Nanobody mutations against a Microvirga DUF507 protein

The target is a DUF507 domain-containing protein from Microvirga.

Target sequence: MPKQSHPPYRMYSPSLDAMMREVLHTLGDIAFANEVELEKVEESVRDPDLRESIKDKIRTAHQQRRQPYVDLLETLRRQQHRQSFAA

Starting nanobody sequence: QVQLQESGGGLVQPGGSLRLSCAASGYTSEIFIDNWVRQAPGEGREWVSGISWNDDSTYYADSVKGRFTIARDNVKNTLYLLMDSLKSDDTAVYYCARYDLDLGTLTESFYWGQGTQVTVSS

The two are predicted to dock like this:
Amino acid sequence: MPKQSHPPYRMYSPSLDAMMREVLHTLGDIAFANEVELEKVEESVRDPDLRESIKDKIRTAHQQRRQPYVDLLETLRRQQHRQSFAA
Amino acid sequence: QVQLQESGGGLVQPGGSLRLSCAASGYTSEIFIDNWVRQAPGEGREWVSGISWNDDSTYYADSVKGRFTIARDNVKNTLYLLMDSLKSDDTAVYYCARYDLDLGTLTESFYWGQGTQVTVSS
């Protein structure tokens, strides 16, 4: 399939948009898994103190798991912003 | 904050079709992913499909690829799931859900609808 040539000056980057969407989709998957995990603890652990302690550990692990993708998304957004200004 | 309301569920025969709708209200950040999630009786929640905030990047679970189509009408702020070739295994409560990330605060939010029942029975 031939790649179409763009005009000499380009105002956008489809690959940046695509990468941002894929990163956000991954963050959504991580968030969905976290919601399911928290719900299981809420339903299965009756002792309120133990329940909240376990949920806090889950929340901490969630922050650690998501952080590289949040950092990448910020980086991609700064690149997108610079390309908008360069135009 | 976002409010989500599903509709369009019902009883259908195997091989049948349904269209689910999810009306969104309230305001959202600039970027988000809308999703369909389902839960069969006695099972955990299963992600079904997703669509990105600004266009047509669509994602599907392997179990529904080729049979289900996600779409969104940004003017009506309404998410759709078009379900064809339905099987008994598709019987579940279907939820719409929005994952929203505010890039200014890095605050994530996951909003859920109340669900709509889909029953596929022979």
């Amino acid at each position: 399939m031939p790649k179409q040539s763009h005009p000499p000056y380009r105002m956008y980057s489809p690959s940046l948009d695509a990468m941002m969407r894929e990163v956000l989709h991954t963050l959504g998957d991580i968030a969905f898994a976290n919601e399911v995990e928290l719900e299981k603890v809420e339903e299965s652990v009756r002792d309120p103190d133990l329940r909240e302690s376990i949920k806090d550990k889950i929340r901490t692990a969630h922050q650690q798991r998501r952080q590289p993708y949040v950092d990448l998304l910020e980086t991609l957004r700064r690149q997108q912003h610079r390309q908008s200004f360069a135009a | 904050q976002v409010q989500l309301q599903e509709s369009g569920g019902g009883l259908v025969q195997p091989g049948g079709s349904l269209r689910l709708s999810c009306a969104a209200s309230g305001y959202t950040s600039e970027i988000f992913i809308d999703n369909w999630v389902r839960q069969a009786p006695g099972e955990g929640r299963e992600w079904v499909s997703g669509i990105s905030w600004n266009d047509d990047s669509t994602y599907y679970a392997d179990s529904v690829k080729g049979r289900f189509t996600i779409a969104r009408d940004n003017v009506k702020n309404t998410l759709y799931l078009l379900m064809d070739s339905l099987k008994s295994d598709d019987t579940a409560v279907y939820y719409c859900a929005r994952y929203d990330l505010d890039l200014g605060t890095l605050t994530e939010s996951f909003y859920w609808g109340q669900g709509t029942q889909v029953t596929v029975s022979s």

All structures and binding outcomes described here are computed predictions, with no affinity measurements behind them.

The first design changed W to I at position 53, in the binder's CDR2 (residues are numbered sequentially along each chain). In the starting nanobody, which served as the parent, W53 lay against target R21 and L24. The mutation was predicted to be strongly deleterious and was not kept. No reliable binding pose emerged, suggesting that a compact, branched side chain could not replace the broad face of the indole ring.

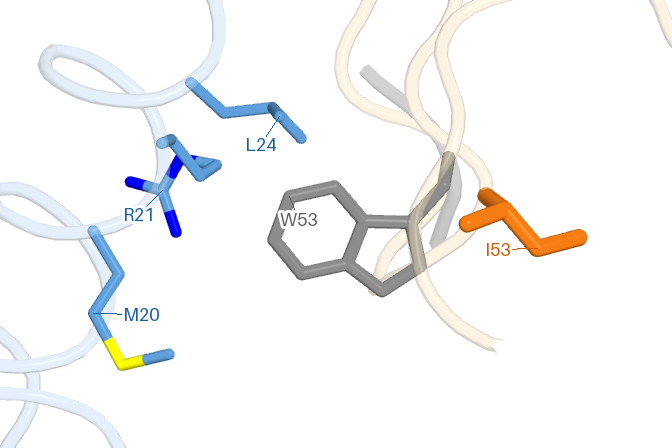
W to I at binder position 53, with the old side chain in gray, the new one in orange and target M20, R21 and L24 in blue. Dashes in these pictures mark polar contacts in a single prediction; the text follows the consensus of the predictions, so the two can differ.

The second design changed I to S at position 31, in CDR1, where the isoleucine touched target L24. It was predicted to bind far more weakly than the parent. The complex could not be modelled with confidence, but a small polar serine would probably leave the target leucine without its nonpolar cover.

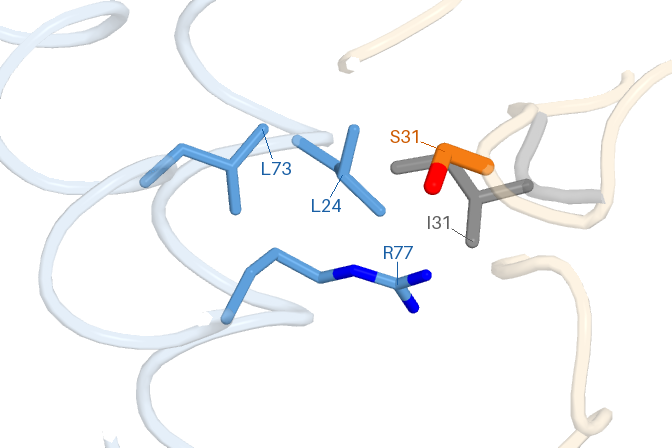
I to S at binder position 31, beside target L24, L73 and R77.

Nearby in CDR1, the next mutation was I to A at position 33. This isoleucine also rested on target L24. The predicted effect was a large loss of binding, and the parent stood. Again the pose was uncertain. Alanine is nonpolar but short, so this position appeared to need reach as well as hydrophobic character.

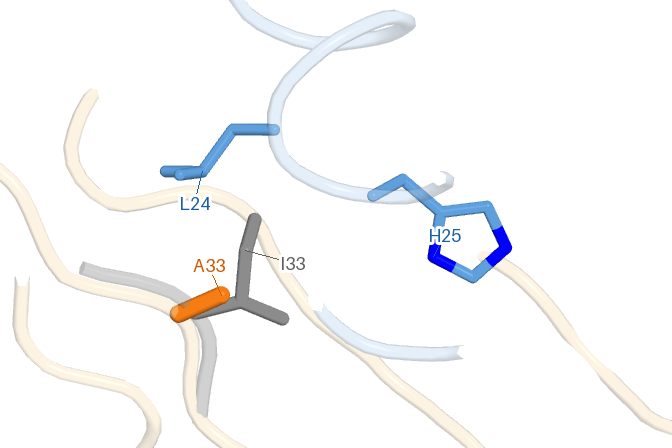
I to A at binder position 33, overlaid on the parent's pose with target L24 and H25.

In CDR3, a design changed F to Y at position 110, where the ring contacted target A31, F32 and E35. The mutation was predicted to be beneficial, and this design became the parent. Tyrosine touched the same residues, while the binder's framework residue W112 gained packing and a hydrogen bond with target E35. The added hydroxyl made no evident hydrogen bond to the target itself, so the benefit may have been indirect, through a better arrangement around that glutamate.

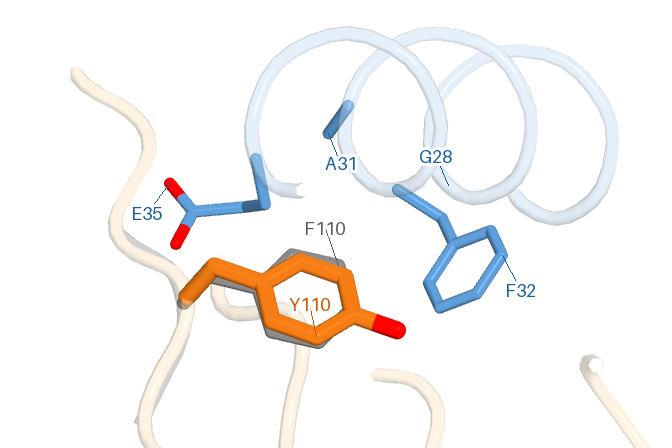
F to Y at binder position 110, with target G28, A31, F32 and E35.

On that background came L to Q at position 106, also in CDR3. The leucine packed against target V70 and E74 and had a backbone hydrogen bond with target R66. The design was predicted to bind more tightly and was carried forward as the parent. Glutamine preserved those contacts and added hydrogen bonds to target Q67 and E74. Elsewhere, target R77 gained a salt bridge with binder E30 and lost a backbone hydrogen bond with binder L103. Glutamine probably suited this mixed surface because its methylene groups could cover the valine while its amide engaged the polar neighbors.

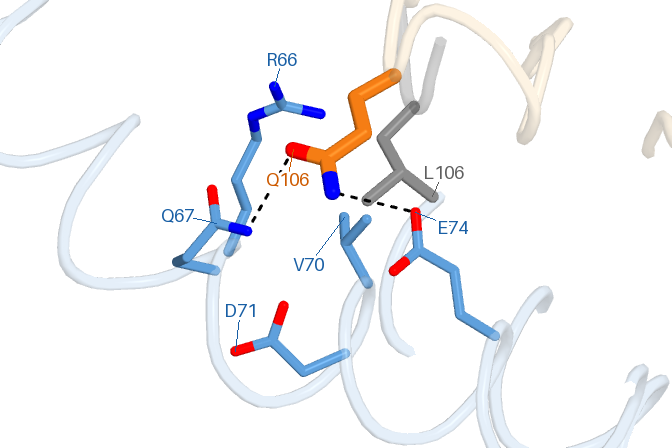
L to Q at binder position 106, overlaid on the variant's pose with target R66, Q67, V70 and E74.

The next design changed Y back to F at position 110, removing the hydroxyl from the ring that lay against target A31, F32 and E35. Predicted binding weakened, so Y110 stayed. Phenylalanine kept the ring contacts and binder I31 picked up target L73, but the hydrogen bond from binder W112 to target E35 disappeared. That bond had now come and gone with the tyrosine, supporting the idea that the hydroxyl acted through a neighbor.

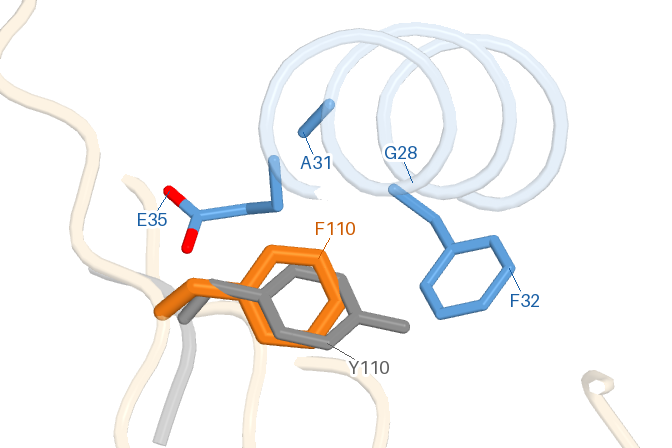
Y to F at binder position 110, with target G28, A31, F32 and E35.

Another CDR3 design changed L to H at position 103, where the leucine sat against target L73 and R77. This was predicted to be highly deleterious, and the parent was retained. With no dependable pose, the new contacts could not be read. A flat, polar imidazole may have been a poor match for a patch formed by a leucine and the hydrocarbon stem of an arginine.

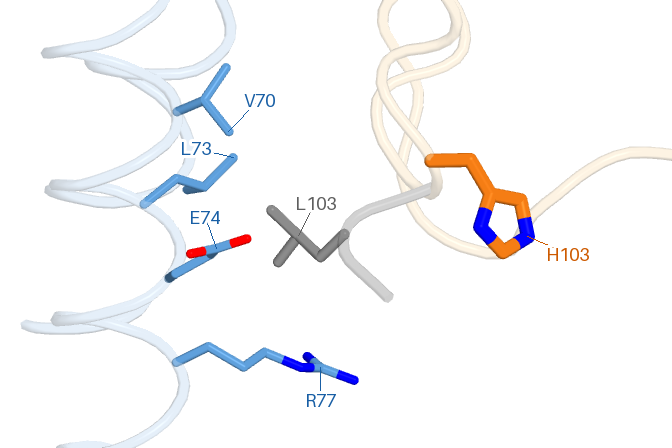
L to H at binder position 103, overlaid on the parent's pose with target V70, L73, E74 and R77.

The mutation L to Q at position 103 replaced the same partner of target L73 and R77 with a flexible amide. Modelled binding was much weaker than the parent's. Glutamine touched target R77 and formed a hydrogen bond with it, but no longer contacted L73. The new bond apparently could not repay the lost hydrophobic packing. The same substitution had helped at binder position 106, where the existing packing survived.

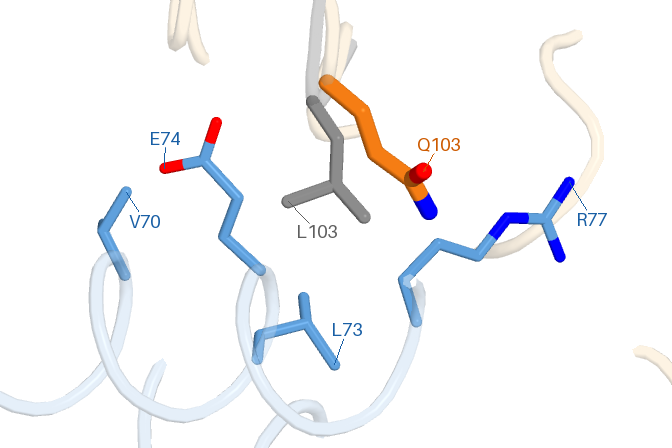
L to Q at binder position 103, near target L73, E74 and R77.

Back in CDR1, a design changed I to F at position 31. The parent's isoleucine contacted only target L24. The variant was predicted to bind far more tightly and became the new parent. Phenylalanine held on to L24 and extended to target M20 and R77, spanning two helical stretches of the target. The larger ring probably buried nonpolar surface beyond the reach of isoleucine, a reading consistent with the poor result for serine.

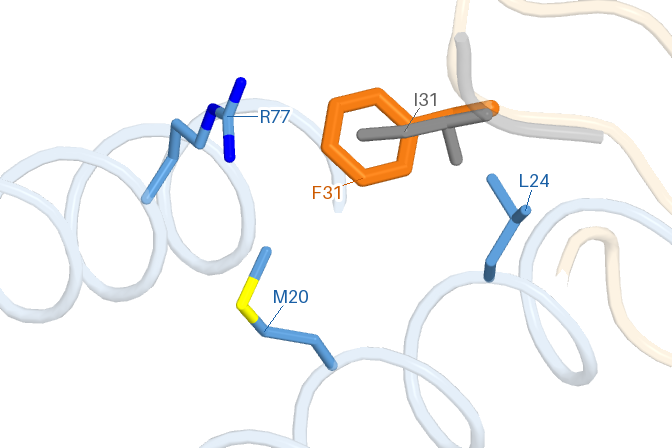
I to F at binder position 31, among target M20, L24 and R77.

In CDR2, the next mutation was Y to R at position 59. The tyrosine formed a hydrogen bond with target E22 and lay against both E22 and H25. The change was predicted to be neutral, and the parent kept Y59. Arginine still touched target H25 but traded the E22 contacts for a salt bridge with target D29. Binder S57 moved its hydrogen bond from target R21 to H25, and binder W47 lost contact with that histidine. The gains and losses seemed to cancel.

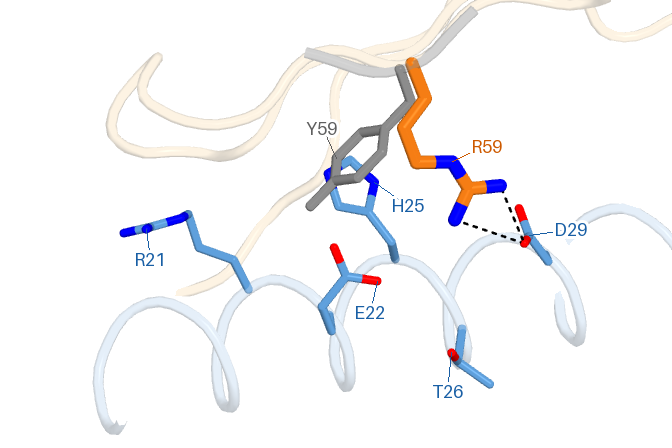
Y to R at binder position 59, with target R21, E22, H25 and D29.

A further design changed E to N at position 108, in CDR3. The glutamate packed against target H62 and R66, with a hydrogen bond to the histidine and a salt bridge to the arginine. The mutation was predicted to be deleterious and was set aside. Asparagine retained only the packing on R66, and the pose shifted. Binder I33 lost contact with target H25, binder R45 with target F32, and binder Q106 lost its backbone hydrogen bond with target R66. These scattered losses suggested that the carboxylate helped position the whole nanobody.

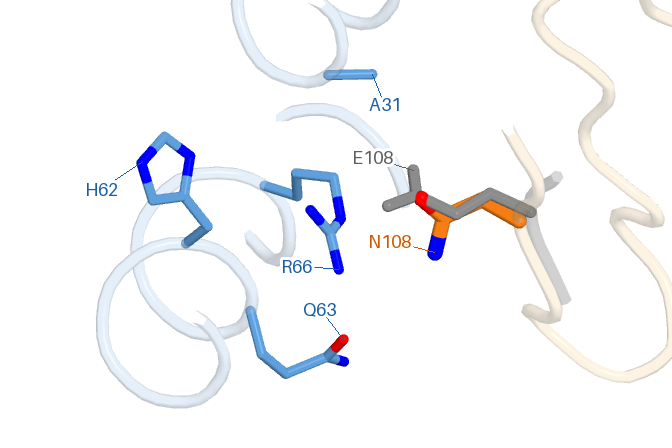
E to N at binder position 108, near target H62, Q63 and R66.

Next came Y to N at position 59, replacing the ring that met target E22 and H25. This design was predicted to bind more weakly than the parent. Asparagine made a hydrogen bond to target H25 but lacked the tyrosine's packing and its bond to E22. Binder R45, W47 and S52 also lost their respective contacts with target F32, H25 and R21. Since arginine had been tolerated, the position probably needed a side chain long enough to lie along the histidine, whether aromatic or not.

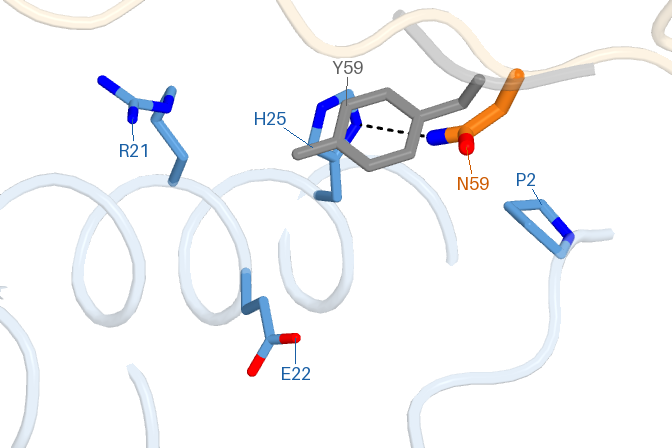
Y to N at binder position 59, with target R21, E22 and H25.

The following design changed Q to E at position 106. The glutamine touched target V70 and formed hydrogen bonds with target Q67 and E74, besides the backbone bond with R66. Predicted binding was about the same, and Q106 remained. Glutamate kept all of these except the bond to E74, and its charge sat near the like charges of target D71 and E74. Binder Y59 gained a hydrogen bond to the backbone of target R21. That gain, or screening by solvent, may have offset the expected repulsion.

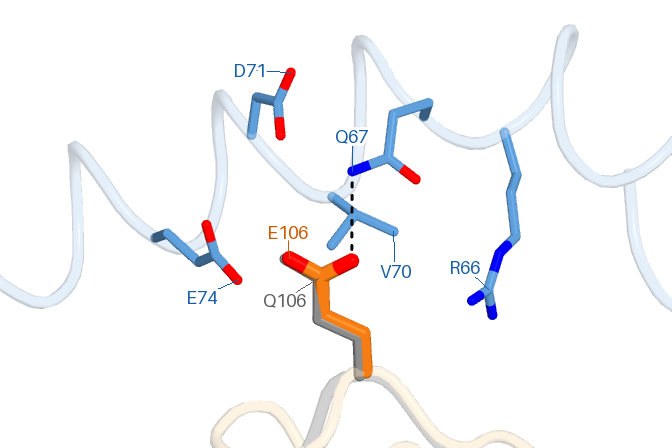
Q to E at binder position 106, beside target R66, Q67, V70, D71 and E74.

In CDR1, the mutation F to P at position 31 replaced the ring spanning target M20, L24 and R77. Computed binding fell sharply, and the parent was unchanged. Proline reached only L24. The salt bridge from binder E30 to target R77 was lost too, as was the contact between binder L101 and target L24. The smaller side chain was a likely cause, and proline's constrained backbone may also have disturbed the loop.

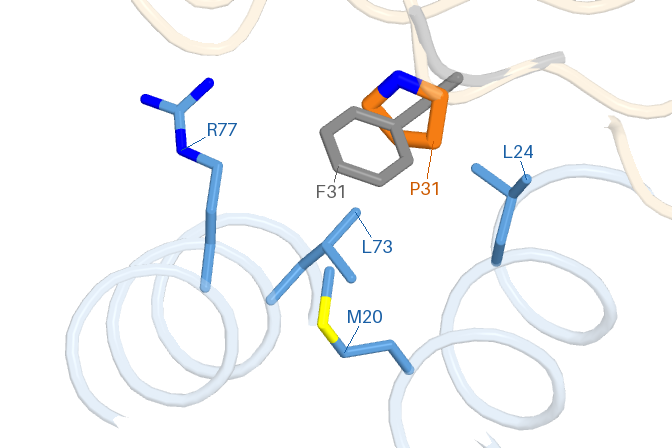
F to P at binder position 31, with target M20, L24, L73 and R77.

Another design changed E to A at position 108, where the glutamate engaged target H62 and R66. It was predicted to bind far more weakly than the parent. The nanobody adopted a different pose, in which the alanine only grazed target E22. A methyl group can form neither a salt bridge nor a hydrogen bond, which plausibly explained why the original orientation was not held.

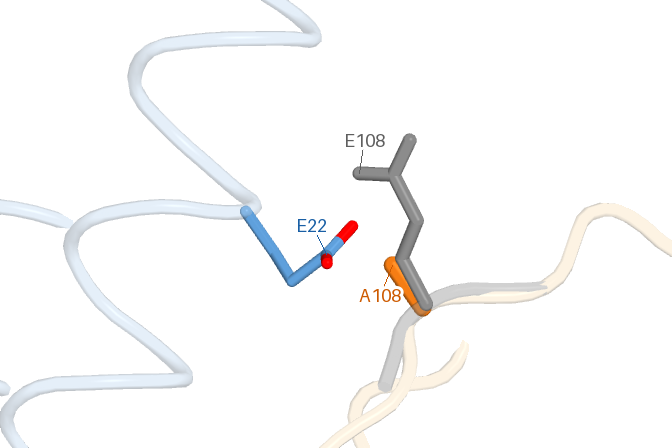
E to A at binder position 108, overlaid on the variant's pose with target E22.

The mutation E to Y at position 108 put a polar aromatic side chain in place of the carboxylate bonded to target H62 and R66. It was predicted to be strongly deleterious. The pose shifted, leaving the tyrosine against target E22 and separating binder I33 from target H25. Bulk and a hydroxyl group seemed to be no substitute for negative charge.

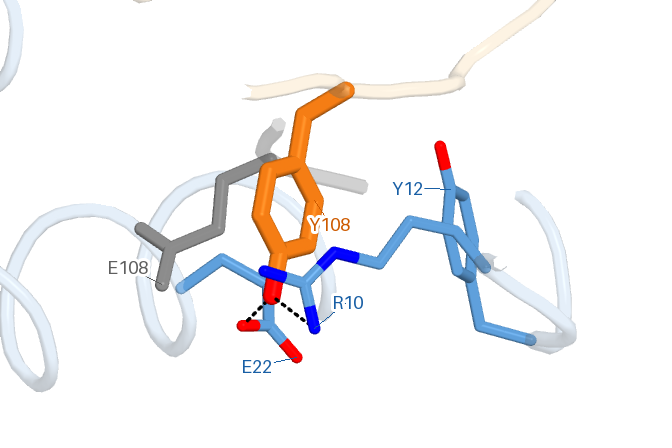
E to Y at binder position 108, overlaid on the variant's pose with target R10, Y12 and E22.

Elsewhere in CDR3, a design changed L to W at position 103. In the current parent, the leucine touched target L73, E74 and R77. The prediction was for much weaker binding, so L103 stayed. Tryptophan contacted the same residues, while binder Q106 lost its hydrogen bond to target Q67. These contacts hardly explained so large an effect. Taken with histidine and glutamine, the result suggested that the site favored leucine's size and shape as well as its nonpolar character.

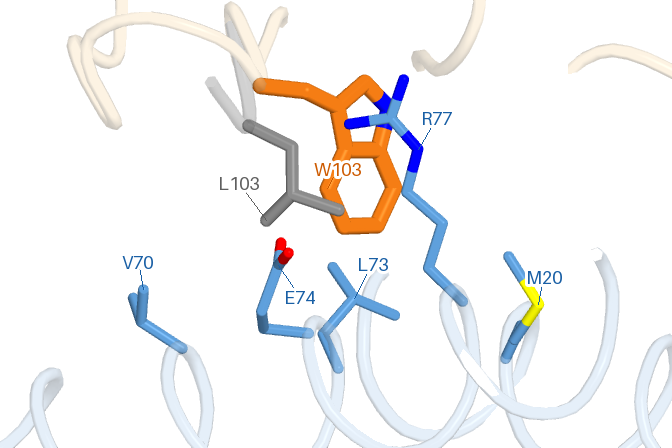
L to W at binder position 103, among target V70, L73, E74 and R77.

The mutation E to Q at position 108 kept the length of the side chain that met target H62 and R66 while removing its charge. The design was predicted to bind much more weakly than the parent. In a shifted pose, glutamine lay against target E22, binder I33 lost target H25, and binder Q106 lost its backbone hydrogen bond with target R66. Because the two side chains are nearly identical in shape, this comparison pointed most directly to charge. The contacts did not fully explain why the shorter asparagine had cost less, although it had stayed beside R66.

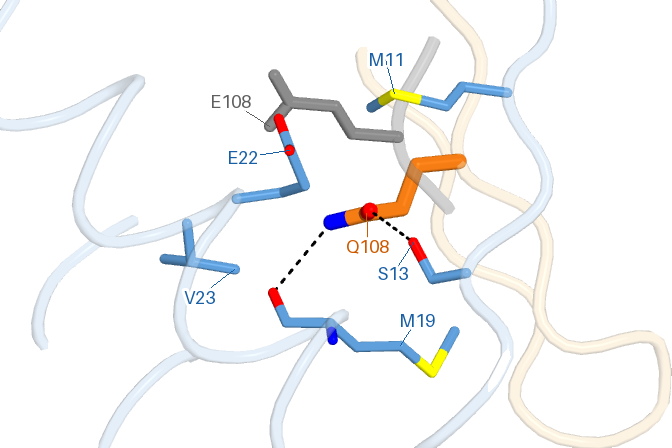
E to Q at binder position 108, overlaid on the variant's pose with target M19, E22 and V23.

A design with E to L at position 108 exchanged the same partner of target H62 and R66 for a hydrophobic side chain. This mutation was predicted to be severely deleterious and was not adopted. The nanobody took up a different pose, with the leucine making only glancing contact with target M19 and E22. As with the other uncharged replacements, loss of the salt bridge was the likely reason.

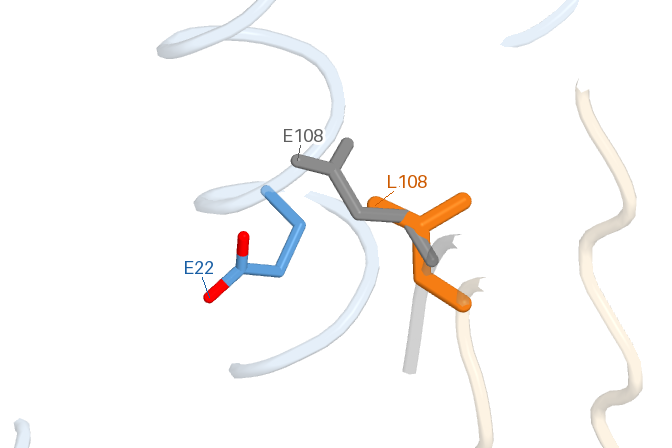
E to L at binder position 108, overlaid on the variant's pose with target E22.

The best design overall combined I to F at position 31, L to Q at position 106 and F to Y at position 110. It was predicted to bind far more tightly than the starting nanobody, and its interface was modelled with confidence.

Final nanobody sequence: QVQLQESGGGLVQPGGSLRLSCAASGYTSEFFIDNWVRQAPGEGREWVSGISWNDDSTYYADSVKGRFTIARDNVKNTLYLLMDSLKSDDTAVYYCARYDLDLGTQTESYYWGQGTQVTVSS

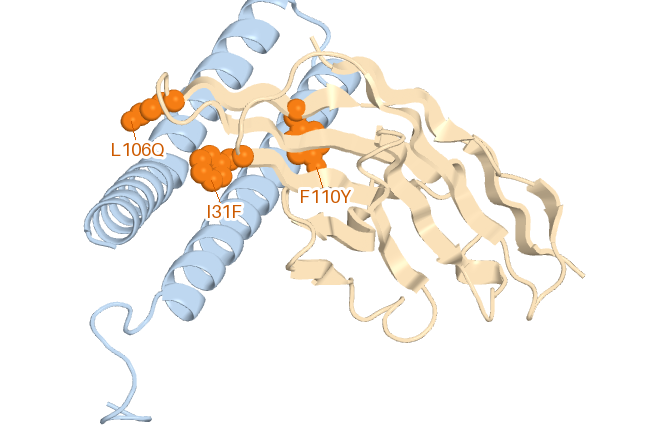
The final complex, with the target in pale blue, the binder in pale orange and the side chains that differ from the start as orange spheres.

For this target, the predictions favored generous hydrophobic cover around target M20 and L24, supplied by phenylalanine at binder position 31, isoleucine at 33 and tryptophan at 53. They favored leucine at binder position 103, against target L73 and R77, and glutamate at 108, paired with target H62 and R66. Tyrosine was preferred to phenylalanine at binder position 110, where it and W112 met target F32 and E35. There was more latitude at binder position 106, which accepted glutamine or glutamate to cover target V70 and bond with Q67, and at binder position 59, where tyrosine or arginine could lie along target H25.

The changes to avoid, according to these predictions, were smaller side chains at binder positions 31, 33, 53 and 59, polar or oversized ones at 103, and removal of the negative charge at 108. New polar groups were favored where they added to existing packing, and generally not where they took its place.